# A helical minibinder against a CopG-family ribbon-helix-helix protein

A tryptophan on one of the target's strands was the most distinctive residue of this site, offering a broad indole ring amid charged side chains, with a second tryptophan on another strand. The target was a CopG-family ribbon-helix-helix protein from a Nitrososphaerales archaeon, and the binder was a 79-residue helical miniprotein. Nothing was measured in the lab: every structure and outcome here was computed.

Target sequence: MVKKFISISLPKDIVDRIDMIIKAGTLGYDSRPEFIKESVRKRLSELGHESGQTVRPFRIWDVTVDRVTIFDEMINRWVNIFIKEGVMTCELDRSEDCVHTKFVVEIPEVIAQFKRMGWKLPR

Starting binder: NNNLGGLTPEEQEQARHYERAMERGYRRHRRGMSREQRREFRALIREYERAARRVRSYDELQDAADEIVILMNAILDAQ

Predicted starting complex, target first:
Amino acid sequence: MVKKFISISLPKDIVDRIDMIIKAGTLGYDSRPEFIKESVRKRLSELGHESGQTVRPFRIWDVTVDRVTIFDEMINRWVNIFIKEGVMTCELDRSEDCVHTKFVVEIPEVIAQFKRMGWKLPR
Amino acid sequence: NNNLGGLTPEEQEQARHYERAMERGYRRHRRGMSREQRREFRALIREYERAARRVRSYDELQDAADEIVILMNAILDAQ
Repeated sequence: MVKKFISISLPKDIVDRIDMIIKAGTLGYDSRPEFIKESVRKRLSELGHESGQTVRPFRIWDVTVDRVTIFDEMINRWVNIFIKEGVMTCELDRSEDCVHTKFVVEIPEVIAQFKRMGWKLPR
Repeated sequence: NNNLGGLTPEEQEQARHYERAMERGYRRHRRGMSREQRREFRALIREYERAARRVRSYDELQDAADEIVILMNAILDAQ
């Protein structure tokens, strides 16, 4: 079970800037491939949101007290939506308001959980 | 990313969460699967467990989980 890979070239000055961010450790990325892959996934997620697509193929895999796990079939990615004291944060988009959190707040199991806990549903 | 496995305790818990999510997904959908599909799905869970033991970073864990779920979704979509 192996994904196919392709190579791309980036200007050295851009890669040097990525290396500086990795070395600083502030964003939690440990390597060039990790930083680049996640940045591109985030940008692709943003573009899907900006396009106003009303139907995006998400599959629900799990709902727990502290997270919702879905699979985004447009980008082939598990997406965790962390829930802390009624605040949802999308791991991928690093946002409290994205296409993934908007989908998750409509899940009946999530709505029931927020009601049980006394949390106000995000808009 | 400060330990021998490359995963923090929080990231190790995420690895266990993915396995539990896969098991719950199996239980949720098993009635609609053939005997062969059930066997394939459970084999994918075991494949995830093996891959998760070998990952050296959270990025690799997420990639492994993504690859397995793609195959699981193919089984679910074939119903």

The tryptophans were the target's Trp61 and Trp78. Binder helix 1 lay against Trp78 and made polar contacts with the target's Asp62, Arg67, Thr69 and Asn80. Helix 2 reached Trp61 through binder Phe41. Helix 3 ran across both rings and paired its aspartates with basic target residues, including Arg59 and Arg77.

## Trial 1: G25M

G25M ranked higher than the starting design and became the running best. The binder's Gly25, in helix 1, had only grazed the target's Trp61, whereas methionine lay against it. A flexible, nonpolar side chain suits an indole face, and this one probably filled space that glycine left empty. Binder Phe41 and Leu76 lost their hold on the same ring, so the gain came with a trade.

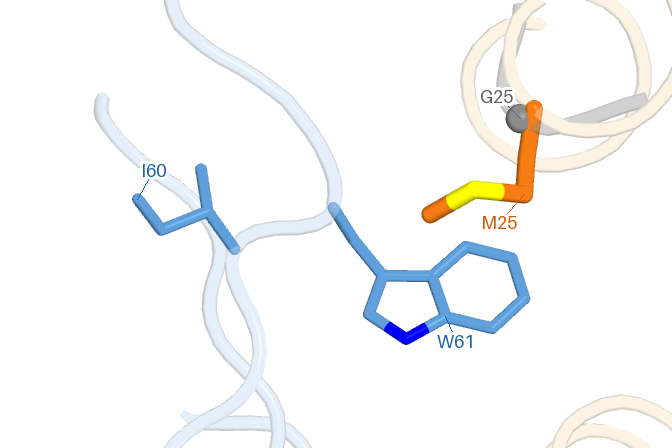
G25M beside target Ile60 and Trp61, with the old side chain in gray, the new one in orange and target residues in blue. Throughout, dashed lines are the polar contacts of just the one model drawn; only those that persist from model to model count as bonds in the text.

## Trial 2: Q14H+M25N+Q62D+D66I

With Q14H+M25N+Q62D+D66I, the design ranked far lower, and the complex could not be modelled reliably. In the running best, binder Gln14 hydrogen-bonded to target Arg67 and Asn80, Met25 covered target Trp61, and Gln62 leaned on target Arg77. Binder Asp66, in helix 3, formed a salt bridge with that arginine and a hydrogen bond to the target's Trp78 backbone. An isoleucine side chain can do neither, but the loss could not be assigned to any one mutation.

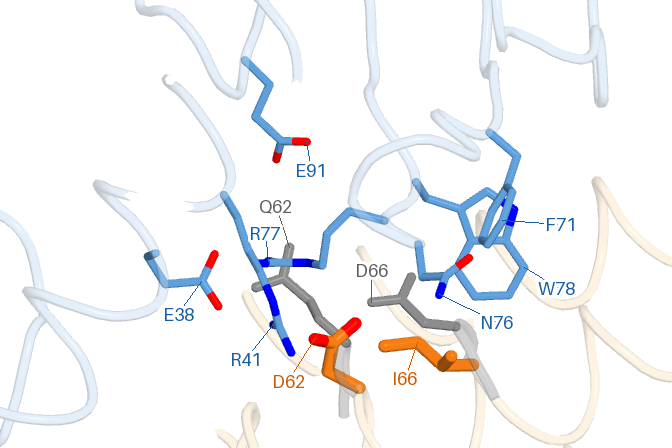
D66I and Q62D, with target residues including Arg77, Trp78 and Glu91.

## Trial 3: E67D

E67D left the ranking essentially unchanged and was not kept. The shorter acid in helix 3 preserved the salt bridge to the target's Lys3 and also touched its Met1. Either carboxylate could apparently reach the flexible lysine.

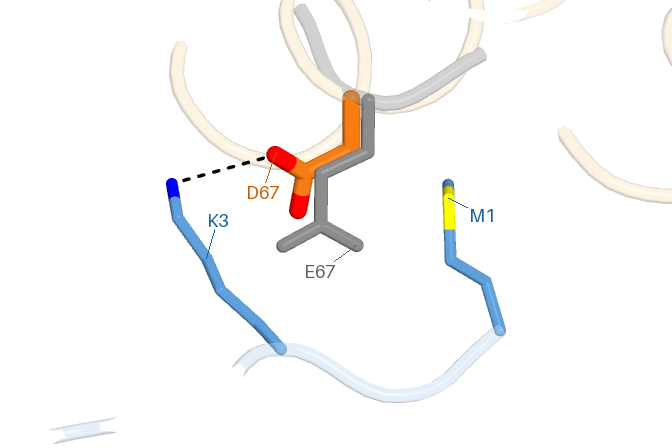
E67D next to target Met1 and Lys3.

## Trial 4: E13D

The modelled interaction was about as strong with E13D, and the running best stood. The binder's Glu13, in helix 1, had little contact with target Arg67, while aspartate formed a salt bridge with it. Exposed ion pairs often add little, since water solvates the separate charges well, which may explain the lack of benefit.

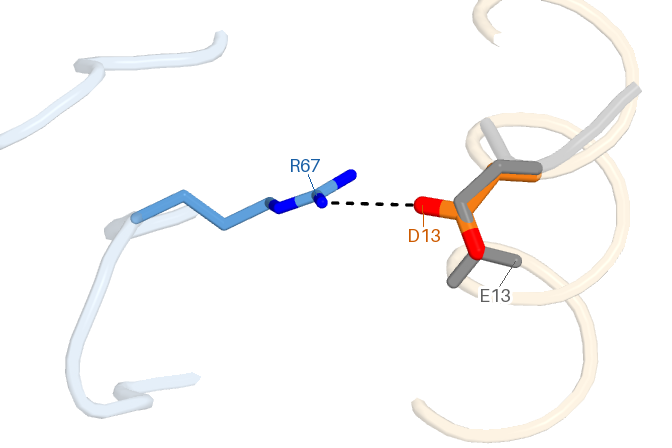
E13D near target Arg67.

## Trial 5: E13K+D66A+V69I+I70V

E13K+D66A+V69I+I70V was expected to be a weaker binder and was set aside. Binder Ala66 touched target Phe71 and Asn76 but gave up the aspartate's bonds to Arg77 and the Trp78 backbone. Binder Ile69 met the same target rings as valine had (Trp61, Phe71 and Trp78), while Lys13 and Val70 made no lasting contact. The binder's Gln62 picked up a hydrogen bond to the Trp78 backbone. Losing Asp66 was a plausible cause, though it was not tested alone.

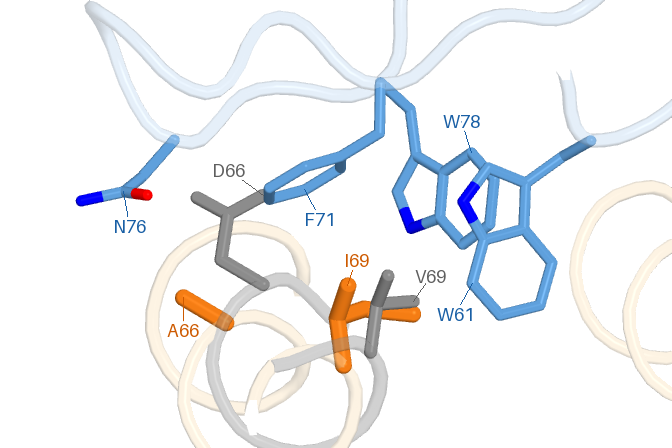
D66A and V69I with target Trp61, Phe71, Asn76 and Trp78, the old binder superimposed on the new pose.

## Trial 6: Q14L+R28Q+E67Y+I70F

Q14L+R28Q+E67Y+I70F ranked far below the running best and gave no trustworthy binding mode. Leucine could not reproduce binder Gln14's hydrogen bonds, and glutamine may have been too short to reach the target's Trp61 backbone as binder Arg28 had. In helix 3, bulky rings replaced the acid paired with target Lys3 and the isoleucine resting on target Phe71 and Asn76. Any of these could have contributed.

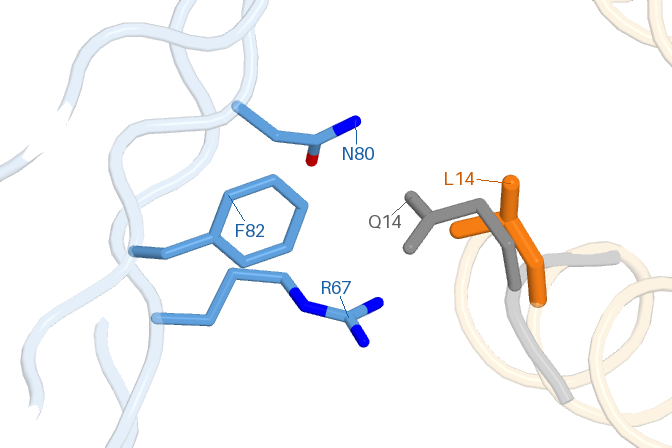
Q14L with target Arg67, Asn80 and Phe82.

## Trial 7: Q14I+M22I+R24A+N73D

The modelled interaction got much weaker with Q14I+M22I+R24A+N73D, and the binder's placement became uncertain. The set removed binder Gln14's amide and Arg24's salt bridge to target Asp62, and it put a branched side chain in place of Met22, then touching target Trp61. Binder Asn73 had hydrogen-bonded to target Arg59. Aspartate might suit that arginine, but it would also bring negative charge near the target's Glu73. These effects could not be separated.

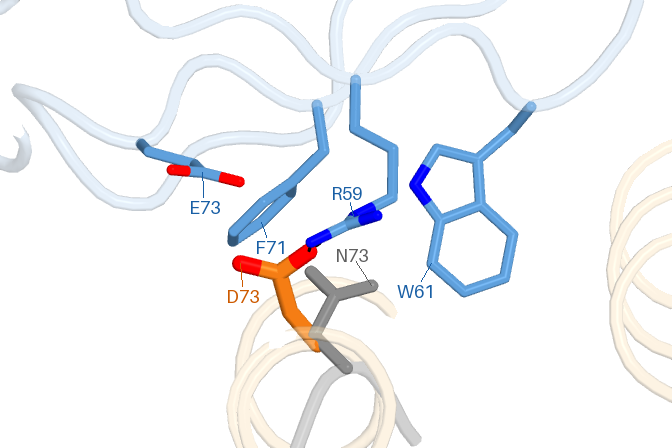
N73D among target Arg59, Trp61, Phe71 and Glu73.

## Trial 8: Q62E

Q62E ranked lower and was dropped. The new glutamate in helix 3 still lay against target Arg77, but its charge sat close to target Glu91, and binder Leu76 lost contact with target Arg59. Since glutamine and glutamate are nearly the same shape, repulsion from Glu91 was the likeliest explanation.

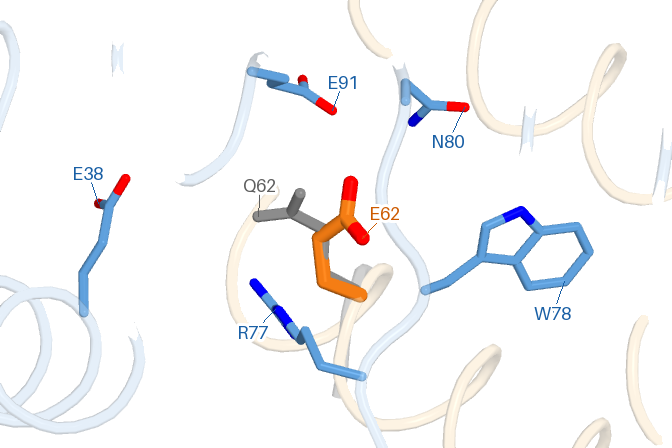
Q62E with nearby target residues, including Glu38, Arg77 and Glu91.

## Trial 9: L71A

L71A made no real difference to the ranking, so leucine stayed. The binder's Leu71, in helix 3, had touched the target's Met1, and alanine no longer did. That contact with the target's N-terminus seemed dispensable.

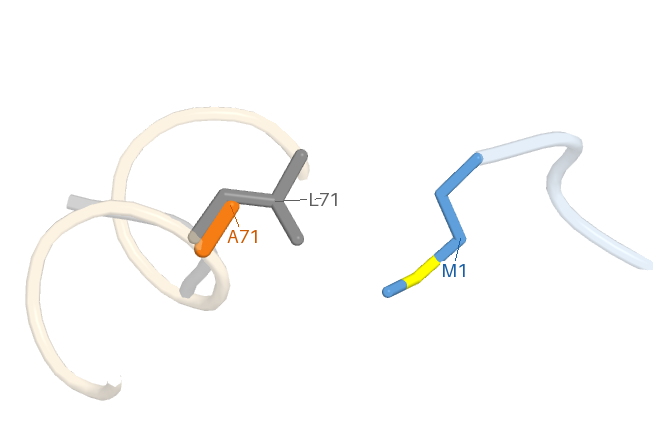
L71A beside target Met1.

## Trial 10: H17Y+F41L+D66M+L71M

H17Y+F41L+D66M+L71M was expected to be a much weaker binder, with no dependable model of the complex. Binder His17 had fitted against target Asp62 and Arg67 while hydrogen-bonding to Thr69, an arrangement that the larger tyrosine may not have matched. Methionine removed binder Asp66's carboxylate. Binder Phe41 only brushed the target at this stage and Leu71 had seemed dispensable, so suspicion fell on positions 17 and 66, without proof.

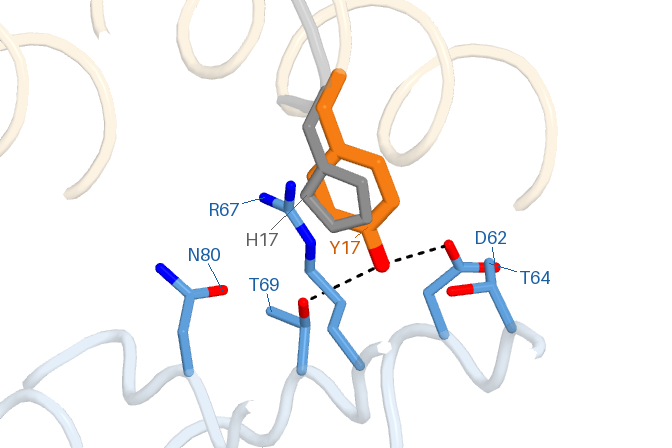
H17Y with target Asp62, Thr64, Arg67, Thr69 and Asn80.

## Trial 11: E67F

The modelled interaction got weaker with E67F, which was discarded. Binder Glu67's salt bridge to target Lys3 disappeared, and phenylalanine found no steady partner. Taken with the neutral result for aspartate, this suggested that an acid suited the position in this design, whatever its length.

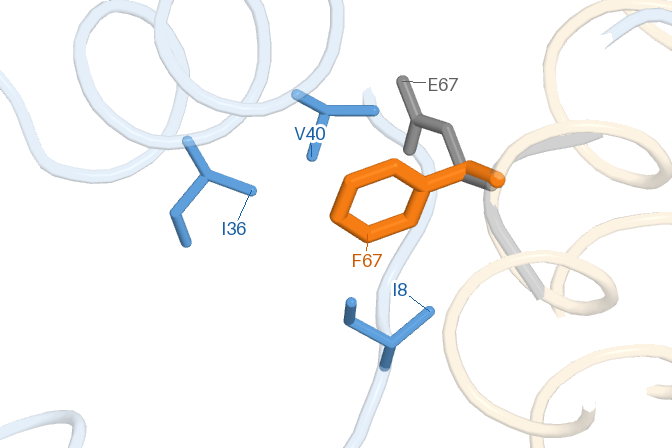
E67F with target Ile8, Ile36 and Val40, the old binder superimposed on the new pose.

## Trial 12: V69G

V69G ranked far higher and became the running best. The binder's Val69, in helix 3, had contacted the target's Trp61, Phe71 and Trp78, whereas glycine only skimmed the last two. Elsewhere, binder Phe41 and Leu76 regained Trp61, and binder Asn73 settled against Phe71. Binder Ile70 lost Phe71, and Asn73 no longer lay along target Arg59.

Glycine usually costs helix stability and buries little surface, so the benefit probably came from making room. Valine may have propped the helix off the aromatic patch, keeping its neighbours from seating well.

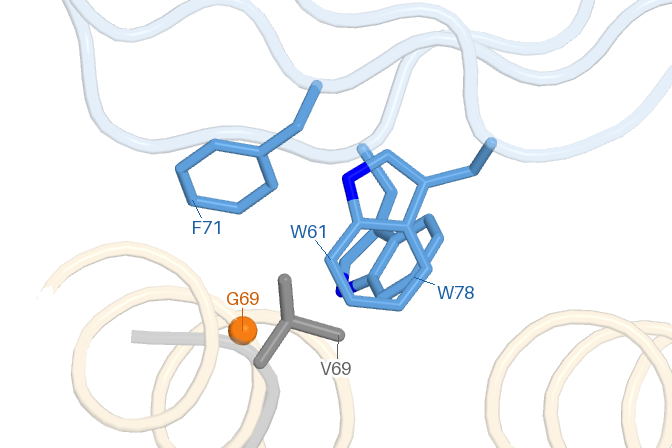
V69G facing target Trp61, Phe71 and Trp78.

## Trial 13: E49R

With E49R the design ranked about level, and the mutation was not adopted. Neither side chain at this helix 2 position engaged the target. A salt bridge between binder Asp63 and target Lys3 was lost at no evident cost.

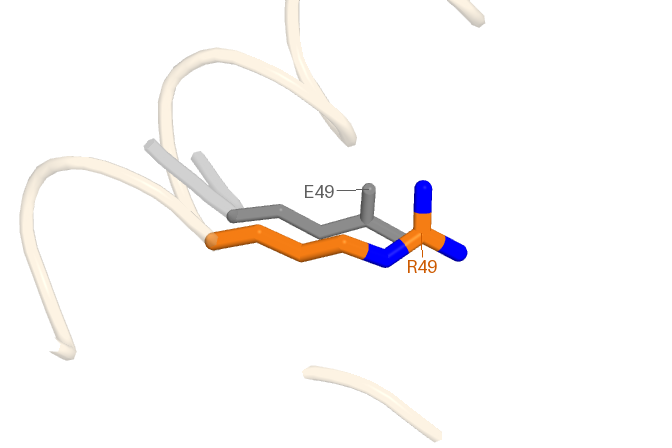
E49R, with no target residue close enough to draw.

## Trial 14: N3D+A21V+Q37D+Y58D

N3D+A21V+Q37D+Y58D was expected to be a stronger binder, and all four mutations were carried forward. In helix 1, Ala21 had touched target Asp62, and valine reached Trp61 as well. Binder positions 3 and 37, in a loop and helix 2, stayed clear of the target, and Asp58 gave up the tyrosine's hydrogen bond to target Glu91.

The binder also lost Gln14's bond to target Asn80, His17's contact with Asp62 and Asp59's salt bridge to Lys37, while its Arg20 came close to the like-charged target Arg67. Extra nonpolar contact from Val21 was an appealing explanation, but no variant isolated it.

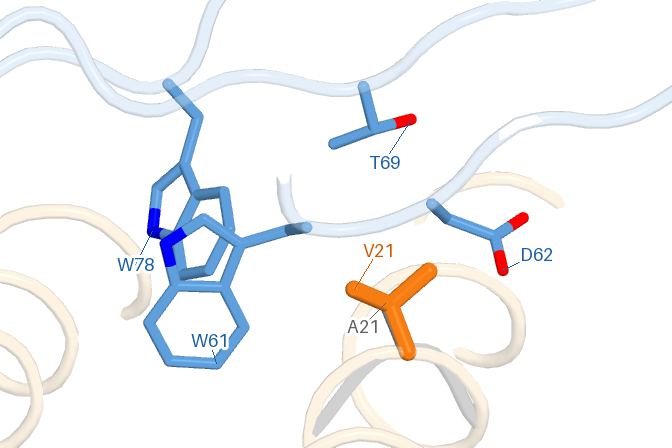
A21V with target Trp61, Asp62, Thr69 and Trp78, the old binder superimposed on the new pose.

## Trial 15: V21Q

V21Q ranked far lower, so valine was retained. Glutamine touched more of the target, adding Thr69 and Trp78, but binder Met22 lost Trp78 and binder Arg28 lost its hydrogen bond to the Trp61 backbone. The longer, polar side chain probably crowded a spot that accommodated alanine or valine, burying an amide without a hydrogen-bond partner.

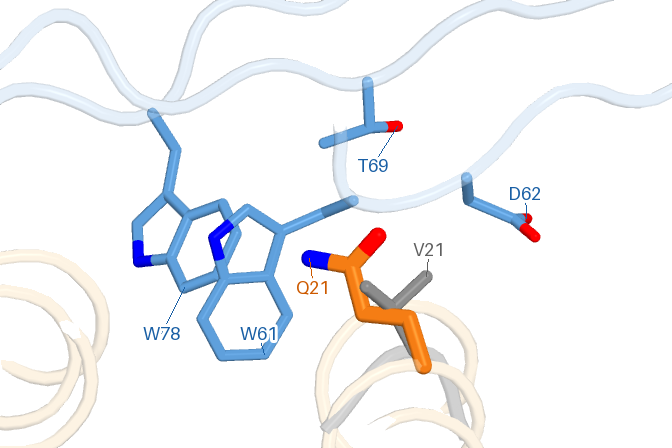
V21Q among target Trp61, Asp62, Thr69 and Trp78.

## Trial 16: T8S

T8S had no appreciable effect on the modelled interaction and was not kept. This binder loop position lay away from the target with either residue. Binder His17 gained a hydrogen bond to target Asn80 and binder Met22 lost Trp78, shifts with no obvious link to the mutation.

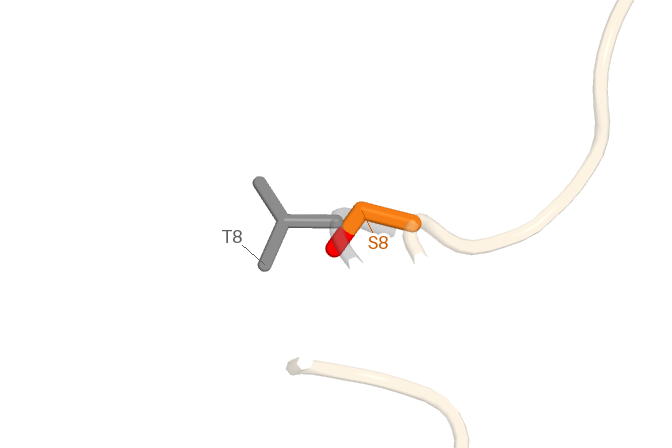
T8S, with the old binder superimposed on the new pose and no target residue near enough to draw.

## The final design

The best design overall came from trial 14 and carried N3D+A21V+G25M+Q37D+Y58D+V69G. It ranked far higher than the start, and its interface was predicted with confidence.

Final binder: NNDLGGLTPEEQEQARHYERVMERMYRRHRRGMSREDRREFRALIREYERAARRVRSDDELQDAADEIGILMNAILDAQ

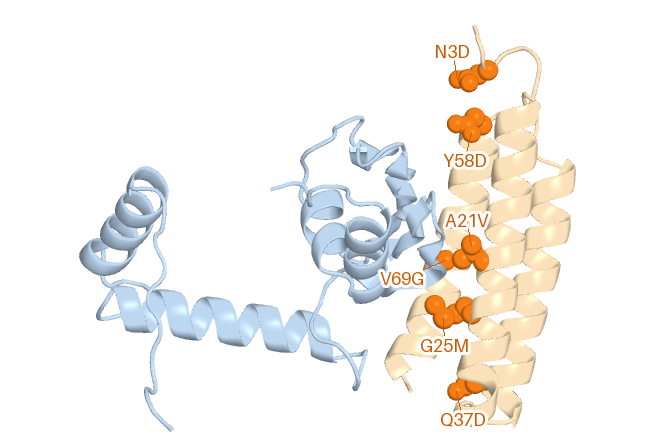
The final complex, with the target in pale blue, the binder in pale orange and side chains that differ from the start as orange spheres.

## What this target wants from a binder

The predictions favored nonpolar cover for the target's Trp61, supplied by binder Val21, Met25, Phe41, Met72 and Leu76, with Tyr18 and Met22 against target Trp78. Single mutations supported methionine at binder position 25, a compact nonpolar residue at 21 and, above all, glycine at 69, facing the aromatic patch.

The favored design surrounded this core with polar contacts. Binder Asp66 engaged target Arg77 and the Trp78 backbone, and binder Ala65 hydrogen-bonded to Trp78 through its own backbone. In helix 1, His17 bonded to target Thr69, Tyr18 to Asn80, Arg24 to Asp62 and Arg28 to the Trp61 backbone. Near the end of helix 3, Asn73 bonded to target Arg59 and Trp61, and Asp77 paired with Arg59. None of these binder residues was mutated alone, so their individual worth remained an inference, although every variant lacking Asp66 ranked lower.

The predictions disfavored glutamine at binder position 21, glutamate at 62 beside the target's Glu91, and phenylalanine in place of the acid at 67. They were indifferent to the single changes tried at binder positions 8, 13, 49 and 71. Overall, they favored a close fit around the target's tryptophans over simply touching more of its surface.